Antibody edits against an Asp23/Gls24 family protein

The surface this antibody covers combines helix, strand and loop, with hydrophobic side chains lying among charged ones. It belongs to an Asp23/Gls24 family envelope stress response protein from Coriobacteriia. Every structure and binding effect described here is a computational prediction, not a measurement.

Target sequence: MEEKLNVDGLTIAPGVVETILSLAISQIDGVAIIGAPRMSEGVISAFNKRHASQGIIVTAEEEKITVEVHVQVYYGFRLPEVAAQIRSTTADALKSQVGVDVAAVNVFIDAIQFME

Starting antibody Fv: VH: QVQLQESGPGLVAPSQSLSITCTVSGFSLTSYTVNWVRQPPGKGLEWLGMIGEKGSTLYNSALKSRLSISKDNSKSQVFLKMNSLHTDDTARYYCAREGNLSLDYWGQGTTVTVSS VL: DIVLTQSPASLSASVGETVTITCRASGNLDGFVAWYQQKQGKSPQLLVYYASRLADGVPSRFSGSGSGTQYSLKINSLQPDDFGSYYCQHIVELPFTFGGGTKLEIK

The predicted pose of the binder on its target:
């Protein structure tokens, strides 16, 4: 199912919101990879596997915007703090660049990466 | 499907070394972190350490001086070595795959008894 | 290090009852919690990750909830196969430590 976001009569094409969020989230200290470069059998459905490998899933149902974010985080960061930064960055980017309020941002940290 | 299987020595004398092999199938060690967990008889679970997809290791700080984790990606094997065994090291030893920072698949475990 | 305290340490319940097991943390977990079931003589199995997400194949009568420092695992309509030990684990930072466990017994 393809969703478009309408803001003041402007329809936003699929994938634009995800690109905006990916760019914003990539700037957060501790975020190593946006996406789940591997897919775990039995945990994520085939539909969610595709969206999880892109790292950002935006759902718009009944005037509610929900975002799921999948990342890998560098070792040495506290995961709740990185997740909080992702949530606030996502909400801010949606409000300032898309003009929508988000109902929930669900953050999934799929792995810990070690710096070289 | 995803499987992990531990193979260990069973009975070991104090002050000797323990070596356990975890053989995995259904996934690649280059794509998943593997954790080691032990459980003394009648007691809870104790995390020992992990080896990441690129070979980085982390250890339980209380045991770090005695632990070594390594792997052979081509043989799909992860190795746990523990030196200077005490009777307190008697436990069931598990390897487990890490997905979404949780241990989504576990081996059946192997019991190691440290006794004179 | 974050300390997890599970309660109760043991629990007796009848088939068909609803039970709740709690896991309290010494510091904020922000939903970075997993729950495991261990039947006697078997390895642990993942039930819940991220506080409330069910692992595949886990019956919907299991549910996880909580926030901050307090988390719960609820089992509705207890079945004979649900008896065993239950462990919470935080996944906030390494090391990912476990709670002390809760033993669930029939009767």
């Amino acid at each position: 199912m393809e969703e478009k976001l309408n803001v003041d009569g402007l329809t936003i094409a699929p994938g634009v919101v995800e690109t905006i969020l990916s760019l914003a989230i990539s700037q957060i200290d501790g975020v190593a990879i946006i996406g789940a470069p591997r897919m775990s059998e039995g945990v994520i459905s085939a539909f969610n596997k595709r969206h999880a490998s892109q790292g950002i899933i935006v759902t718009a149902e009944e005037e509610k915007i929900t975002v799921e974010v999948h990342v890998q985080v560098y070792y040495g960061f506290r995961l709740p703090e990185v997740a909080a930064q992702i949530r606030s960055t996502t909400a801010d980017a949606l409000k300032s660049q898309v003009g929508v309020d988000v109902a929930a941002v669900n953050v999934f940290i799929d792995a810990i990466q070690f710096m070289e | 499907q995803v499987q992990l299987q531990e193979s260990g020595p069973g009975l070991v004398a104090p002050s000797q070394s323990l070596s356990i092999t975890c053989t995995v199938s259904g996934f690649s060690l280059t794509s998943y972190t593997v954790n080691w967990v032990r459980q003394p008889p009648g007691k809870g679970l104790e995390w020992l350490g992990m080896i990441g997809e690129k070979g980085s290791t982390l250890y339980n700080s209380a045991l770090k001086s005695r632990l070594s984790i390594s792997k052979d990606n081509s043989k799909s094997q992860v190795f746990l070595k523990m030196n200077s065994l005490h009777t307190d090291d008697t436990a069931r030893y598990y390897c487990a795959r890490e997905g979404n920072l949780s241990l989504d698949y576990w081996g059946q475990g192997t019991t190691v008894t440290v006794s004179s | 290090d974050i300390v997890l305290t599970q309660s109760p340490a043991s629990l007796s319940a009848s088939v068909g009852e609803t039970v709740t097991i709690t896991c309290r943390a010494s510091g904020n977990l922000d939903g970075f919690v997993a729950w495991y079931q261990q039947k006697q003589g078997k390895s642990p199995q993942l039930l819940v990750y991220y506080a409330s997400r069910l692992a595949d194949g886990v019956p919907s009568r299991f549910s996880g909830s909580g926030s901050g420092t307090q988390y719960s695992l609820k089992i509705n309509s207890l079945q004979p196969d649900d008896f065993g030990s239950y462990y919470c684990q935080h996944i906030v930072e390494l090391p990912f430590t476990f709670g002390g466990g809760t033993k669930l017994e029939i009767k």

Numbering is sequential along each chain, and antibody residues are marked heavy or light. At the start, CDR-H2 covers target Y75 and F114, CDR-H3 lies along target I109 to I112, and the light chain meets target R78, L79 and P80. Each design is made from the best so far, called the parent.

Design 1 makes light Y50N in CDR-L2 and light I91W in CDR-L3. The tyrosine rests on target F108 and hydrogen-bonds to the I109 backbone; the isoleucine grazes target L79. Does predicted binding go down?

Result: No, it goes up, and this becomes the parent. Light N50 only brushes target I109, and light W91 brushes L79 and I112. Heavy M50 gains packing and heavy E98 a hydrogen bond with target Y75, while heavy N100 meets target D110. Light F32, R53 and L94 lose their packing on target A83, F108 and Y75, respectively. The benefit may come from resettling toward the heavy chain, but neither edit can be credited alone.

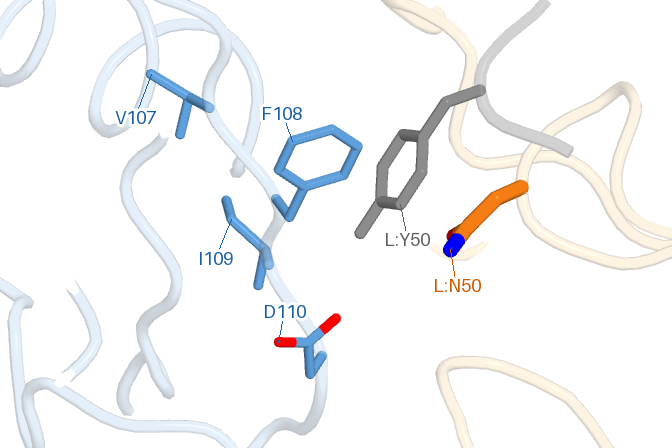
Light Y50N beside target V107, F108, I109 and D110, with the old side chain gray, the new one orange and the target blue. The close-ups each come from a single predicted structure, whose polar contacts are dashed; some don't hold up in repeat predictions, and the text doesn't count them.

Design 2 pairs heavy T33D in CDR-H1 with light F32L in CDR-L1. The threonine skims target Y75 and F114; the phenylalanine lies against target L79, P80 and I109. Does the modelled complex tighten or loosen?

Result: It loosens greatly, and the parent stays. No reliable pose emerges, so new contacts cannot be read. Either a charge beside aromatic rings or reduced hydrophobic cover could be responsible.

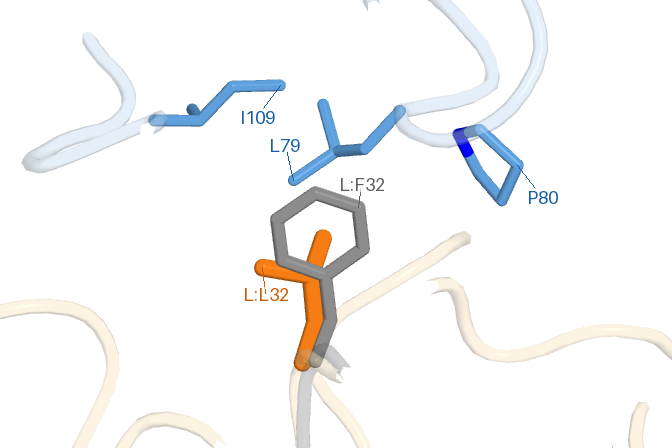
Light F32L, overlaid on the parent's pose, with target L79, P80 and I109.

Design 3 carries heavy Y32K in CDR-H1 and heavy L58V in CDR-H2. The tyrosine contacts target R38, and the leucine target Y75 and F114. What is the predicted consequence for binding?

Result: Essentially unaltered binding, so the parent is kept. Heavy K32 has no stable contact, heavy V58 reaches only target F114, and heavy S31 loses its backbone hydrogen bond to target R38. The lost contacts seem to contribute little.

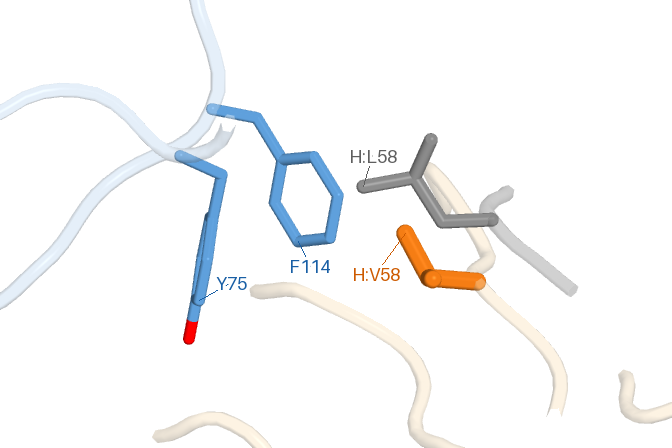
Heavy L58V with target Y75 and F114.

Design 4 combines heavy E53A in CDR-H2 with heavy L101P in CDR-H3. The glutamate forms a salt bridge with target R38; the leucine packs against target L79, I109, A111 and I112. Is binding expected to fall?

Result: Yes, steeply, and the antibody cannot be placed with confidence. Proline may bend the loop and sacrifice hydrophobic packing, though removing the salt bridge could also matter.

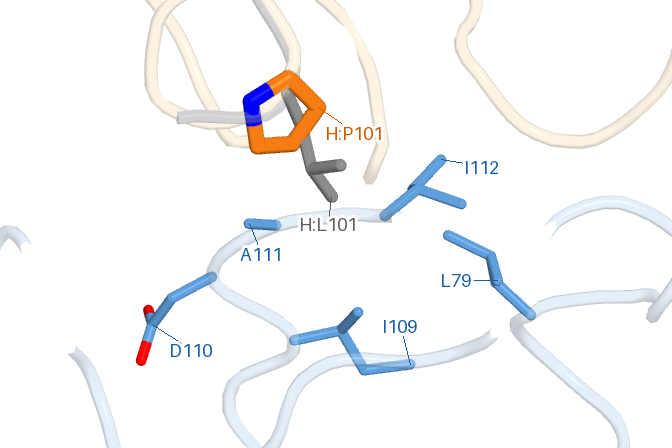
Heavy L101P, overlaid on the parent's pose, with target L79 and I109 to I112.

Design 5 puts heavy G52F and L58F into CDR-H2. The glycine just reaches target F114, while the leucine sits against target Y75 and F114. In the model, is the complex tighter or looser?

Result: Much looser, with no dependable pose. Added rings may crowd the target's aromatic side chains instead of stacking on them.

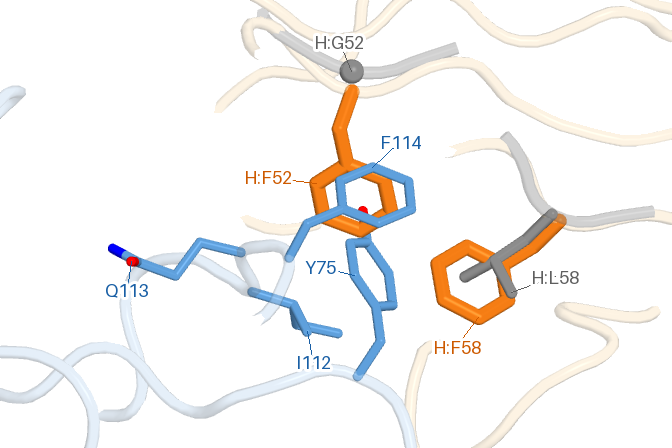
Heavy G52F and L58F, overlaid on the parent's pose, with target Y75, I112, Q113 and F114.

Design 6 joins heavy G52N, at the edge of target F114, with light V92D in CDR-L3. The valine touches target P80 and shares a backbone-to-backbone hydrogen bond with target L79. How would you summarise the predicted effect?

Result: Greatly reduced binding, with the pose unresolved. Aspartate is probably a poor partner for the nonpolar proline ring, and asparagine may not fit where glycine does.

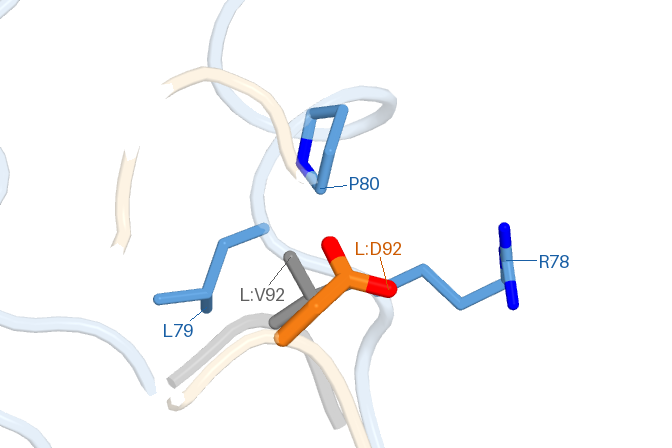
Light V92D, overlaid on the parent's pose, with target R78, L79 and P80.

Design 7 makes only heavy T33I, replacing the threonine that skims target Y75 and F114. Does computed binding drop?

Result: Yes, sharply, and no trustworthy pose remains. With the earlier aspartate design, this suggests a site suited to a small, uncharged polar side chain.

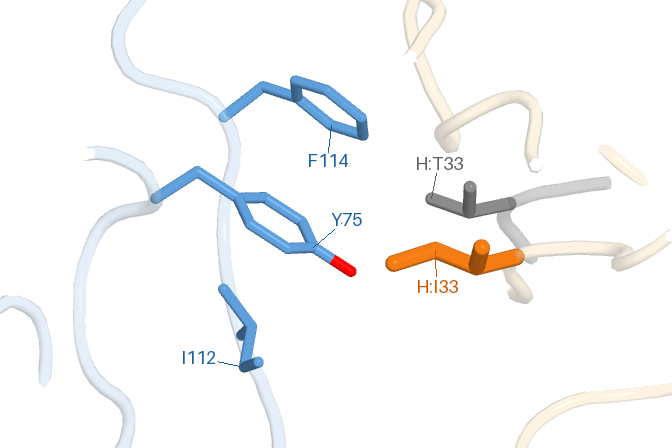
Heavy T33I with target Y75, I112 and F114.

Design 8 introduces heavy S56W in CDR-H2, where serine lies against target F114. Does this tighten or loosen the modelled complex?

Result: It loosens it severely, leaving the placement uncertain. The large indole ring probably lacks room where serine already meets the target.

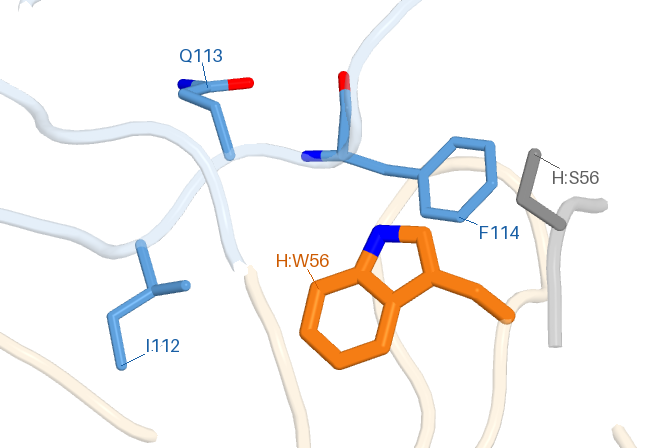
Heavy S56W with target I112, Q113 and F114.

Design 9 has heavy S56T and, in CDR-H3, heavy N100L. The serine contacts target F114, and the asparagine target D110. What happens to predicted binding?

Result: It is greatly reduced. Heavy T56 keeps target F114 and adds packing and a hydrogen bond with E116, while heavy L100 only grazes target P37 and D110. Leucine may fit poorly, but the edits cannot be separated. New contacts do not guarantee a better design.

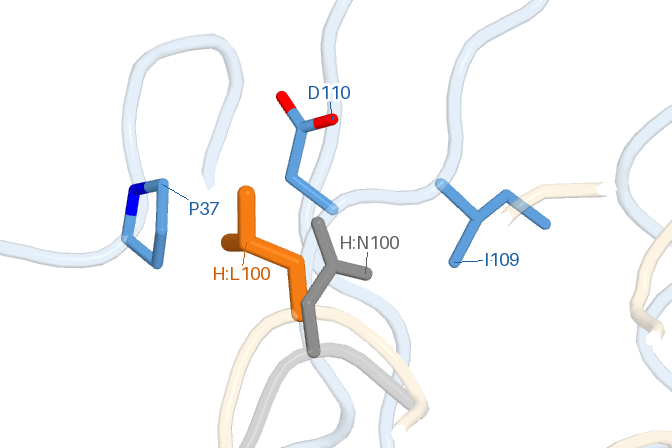
Heavy N100L with target P37, I109 and D110.

Design 10 couples heavy S31Q in CDR-H1 with light F96L in CDR-L3. The serine's backbone hydrogen-bonds to target R38, and the phenylalanine leans on target Y75. Does predicted binding go down?

Result: No, it rises, and both edits pass into the new parent. Heavy Q31 keeps the backbone bond. Light L96 makes no lasting contact, but light L94 regains target Y75. A smaller neighbour may let that tyrosine settle better, although neither edit is tested alone.

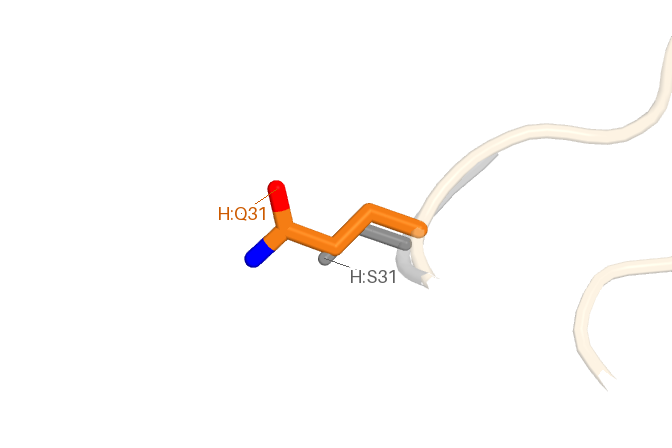
Heavy S31Q, with no target residue near enough to be drawn.

Design 11 makes heavy N100V alone, where asparagine rests against target D110. In the model, does the complex tighten or loosen?

Result: It tightens, and this becomes the parent. Valine also rests against target D110, so the contacts do not explain the gain. Its compact, beta-branched shape may suit the loop better than asparagine or the longer leucine.

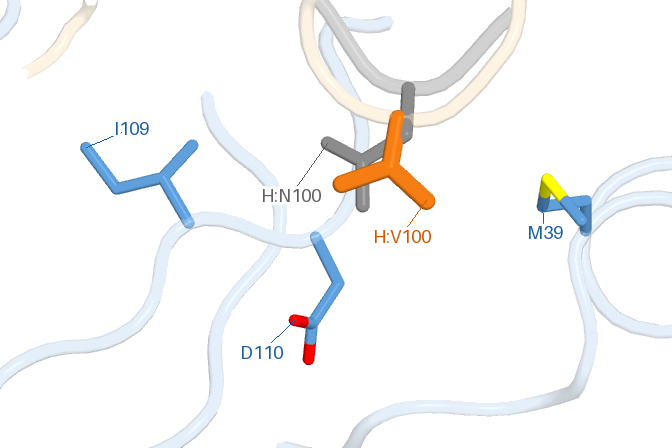
Heavy N100V with target M39, I109 and D110.

Design 12 brings together heavy Q31I and light E93D in CDR-L3. The glutamine now has no stable contact; the glutamate packs against target R78 and forms a salt bridge with it. What is the expected effect on binding?

Result: Reduced binding, so the parent stays. Heavy I31 brushes target S40, and light D93 keeps both interactions with target R78. The shorter acid might strain that pairing, but the contacts show no clear cause.

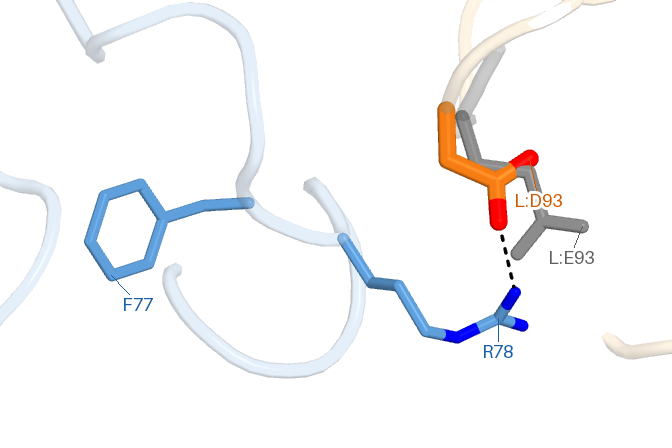
Light E93D with target F77 and R78.

Design 13 makes heavy I51N in CDR-H2 and heavy L101K. The isoleucine grazes target F114; the leucine nestles against target L79, I109 and I112. Does modelled binding decline?

Result: Yes, by a wide margin, and no pose is convincing. Burying lysine's charge in a hydrophobic patch is probably costly, and losing the isoleucine may unsettle CDR-H2.

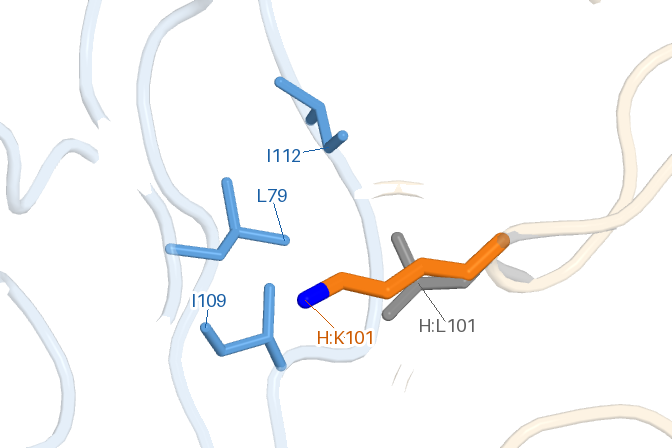
Heavy L101K, overlaid on the parent's pose, with target L79, I109 and I112.

Design 14 pairs heavy Y32R with heavy I51D. The tyrosine has no persistent target contact in this parent, and the isoleucine only skims target F114. Is the computed complex tighter or looser?

Result: Far looser, without a reliable pose. Direct contacts explain little here; the new charges may disturb the antibody's own loops.

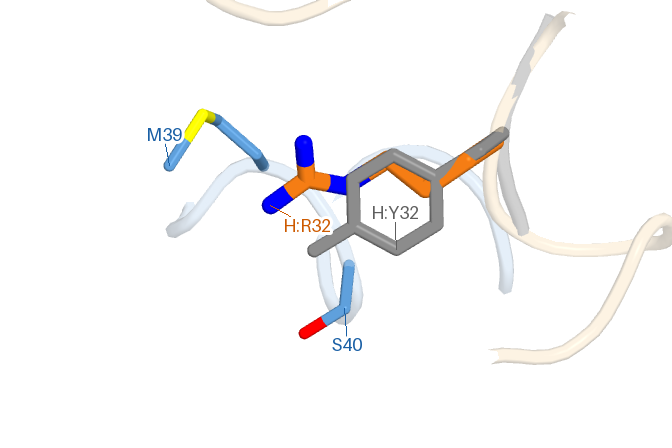
Heavy Y32R, overlaid on the parent's pose, with target M39 and S40.

Design 15 carries just heavy G52Y, at the glycine that lightly touches target F114. How would you summarise the predicted consequence?

Result: Greatly reduced binding and an uncertain pose. This isolates a position where designs with phenylalanine and asparagine also fare badly. The loop likely needs glycine's small size or backbone freedom.

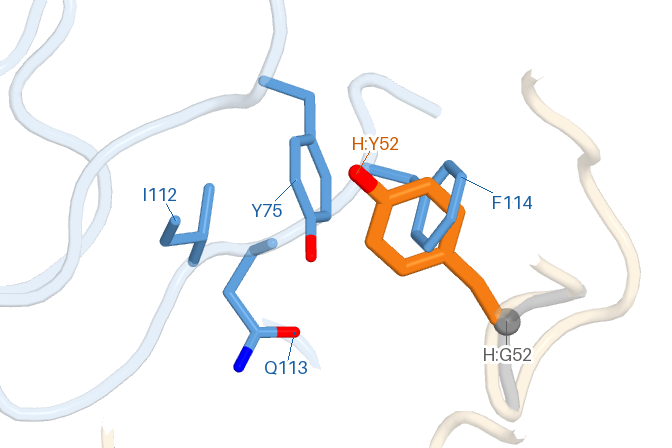
Heavy G52Y, overlaid on the parent's pose, with target Y75, I112, Q113 and F114.

Design 16 makes light W91L, where tryptophan has only glancing contact with target Y75, L79 and I112. Is binding predicted to go down?

Result: Yes, a long way, with no dependable placement. Tryptophan's bulk may brace the surrounding loops, which would also fit the improvement when it replaces isoleucine in design 1.

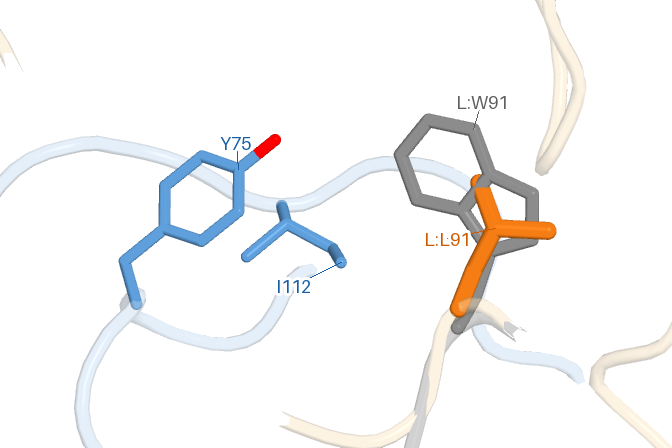
Light W91L, overlaid on the parent's pose, with target Y75 and I112.

Design 17 combines heavy Q31L and L58W. The glutamine holds no stable contact, while the leucine covers target Y75 and F114. Does the modelled complex tighten or loosen?

Result: It loosens greatly, the pose is unresolved, and the parent stays. Crowding at heavy position 58 is plausible, since valine is tolerated and both aromatic designs fare badly, though each includes another edit.

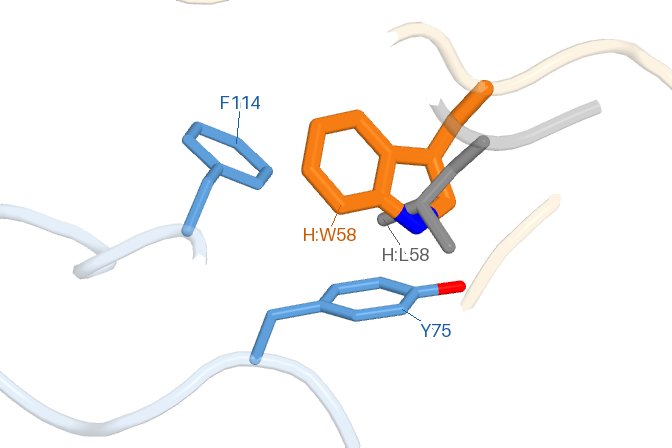
Heavy L58W with target Y75 and F114.

The best overall is design 11, predicted to bind far better than the start and with a confidently modelled interface. It carries heavy S31Q and N100V with light Y50N, I91W and F96L.

Final sequence: VH: QVQLQESGPGLVAPSQSLSITCTVSGFSLTQYTVNWVRQPPGKGLEWLGMIGEKGSTLYNSALKSRLSISKDNSKSQVFLKMNSLHTDDTARYYCAREGVLSLDYWGQGTTVTVSS VL: DIVLTQSPASLSASVGETVTITCRASGNLDGFVAWYQQKQGKSPQLLVYNASRLADGVPSRFSGSGSGTQYSLKINSLQPDDFGSYYCQHWVELPLTFGGGTKLEIK

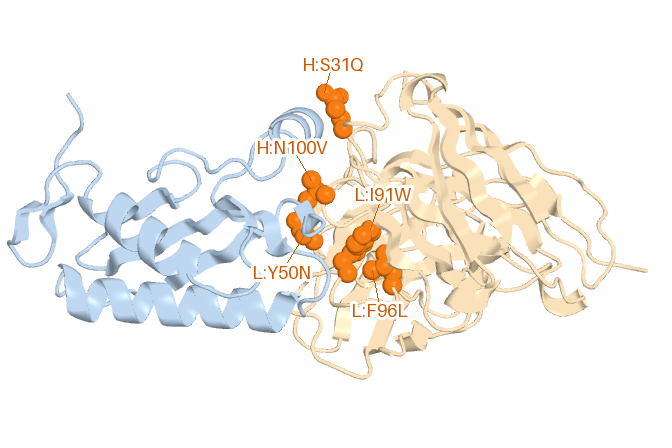
The whole final complex, with the target pale blue, the antibody pale orange and side chains that differ from the start as orange spheres.

The predictions favor hydrophobic cover for target L79, P80, I109 and I112, supplied by heavy L101 and light F32 and V92, with the valine's backbone bonded to target L79. Acidic light D30 and E93 pair with target R87 and R78, respectively. Compact valine is preferred at heavy 100, against target D110, and bulky tryptophan at light 91 despite its slight contact.

Around target Y75 and F114, the predictions favor small to medium side chains at heavy T33, M50, S56 and L58 and light L94, a hydrogen bond from heavy E98 to target Y75, and glycine at heavy 52. Contacts with target R38 appear dispensable. The clearest things to avoid are large rings at heavy 52 or 56, isoleucine at heavy 33 and leucine at light 91. Paired edits also argue, less certainly, against rings at heavy 58, polar replacements for heavy I51, and charge or proline facing the hydrophobic patch.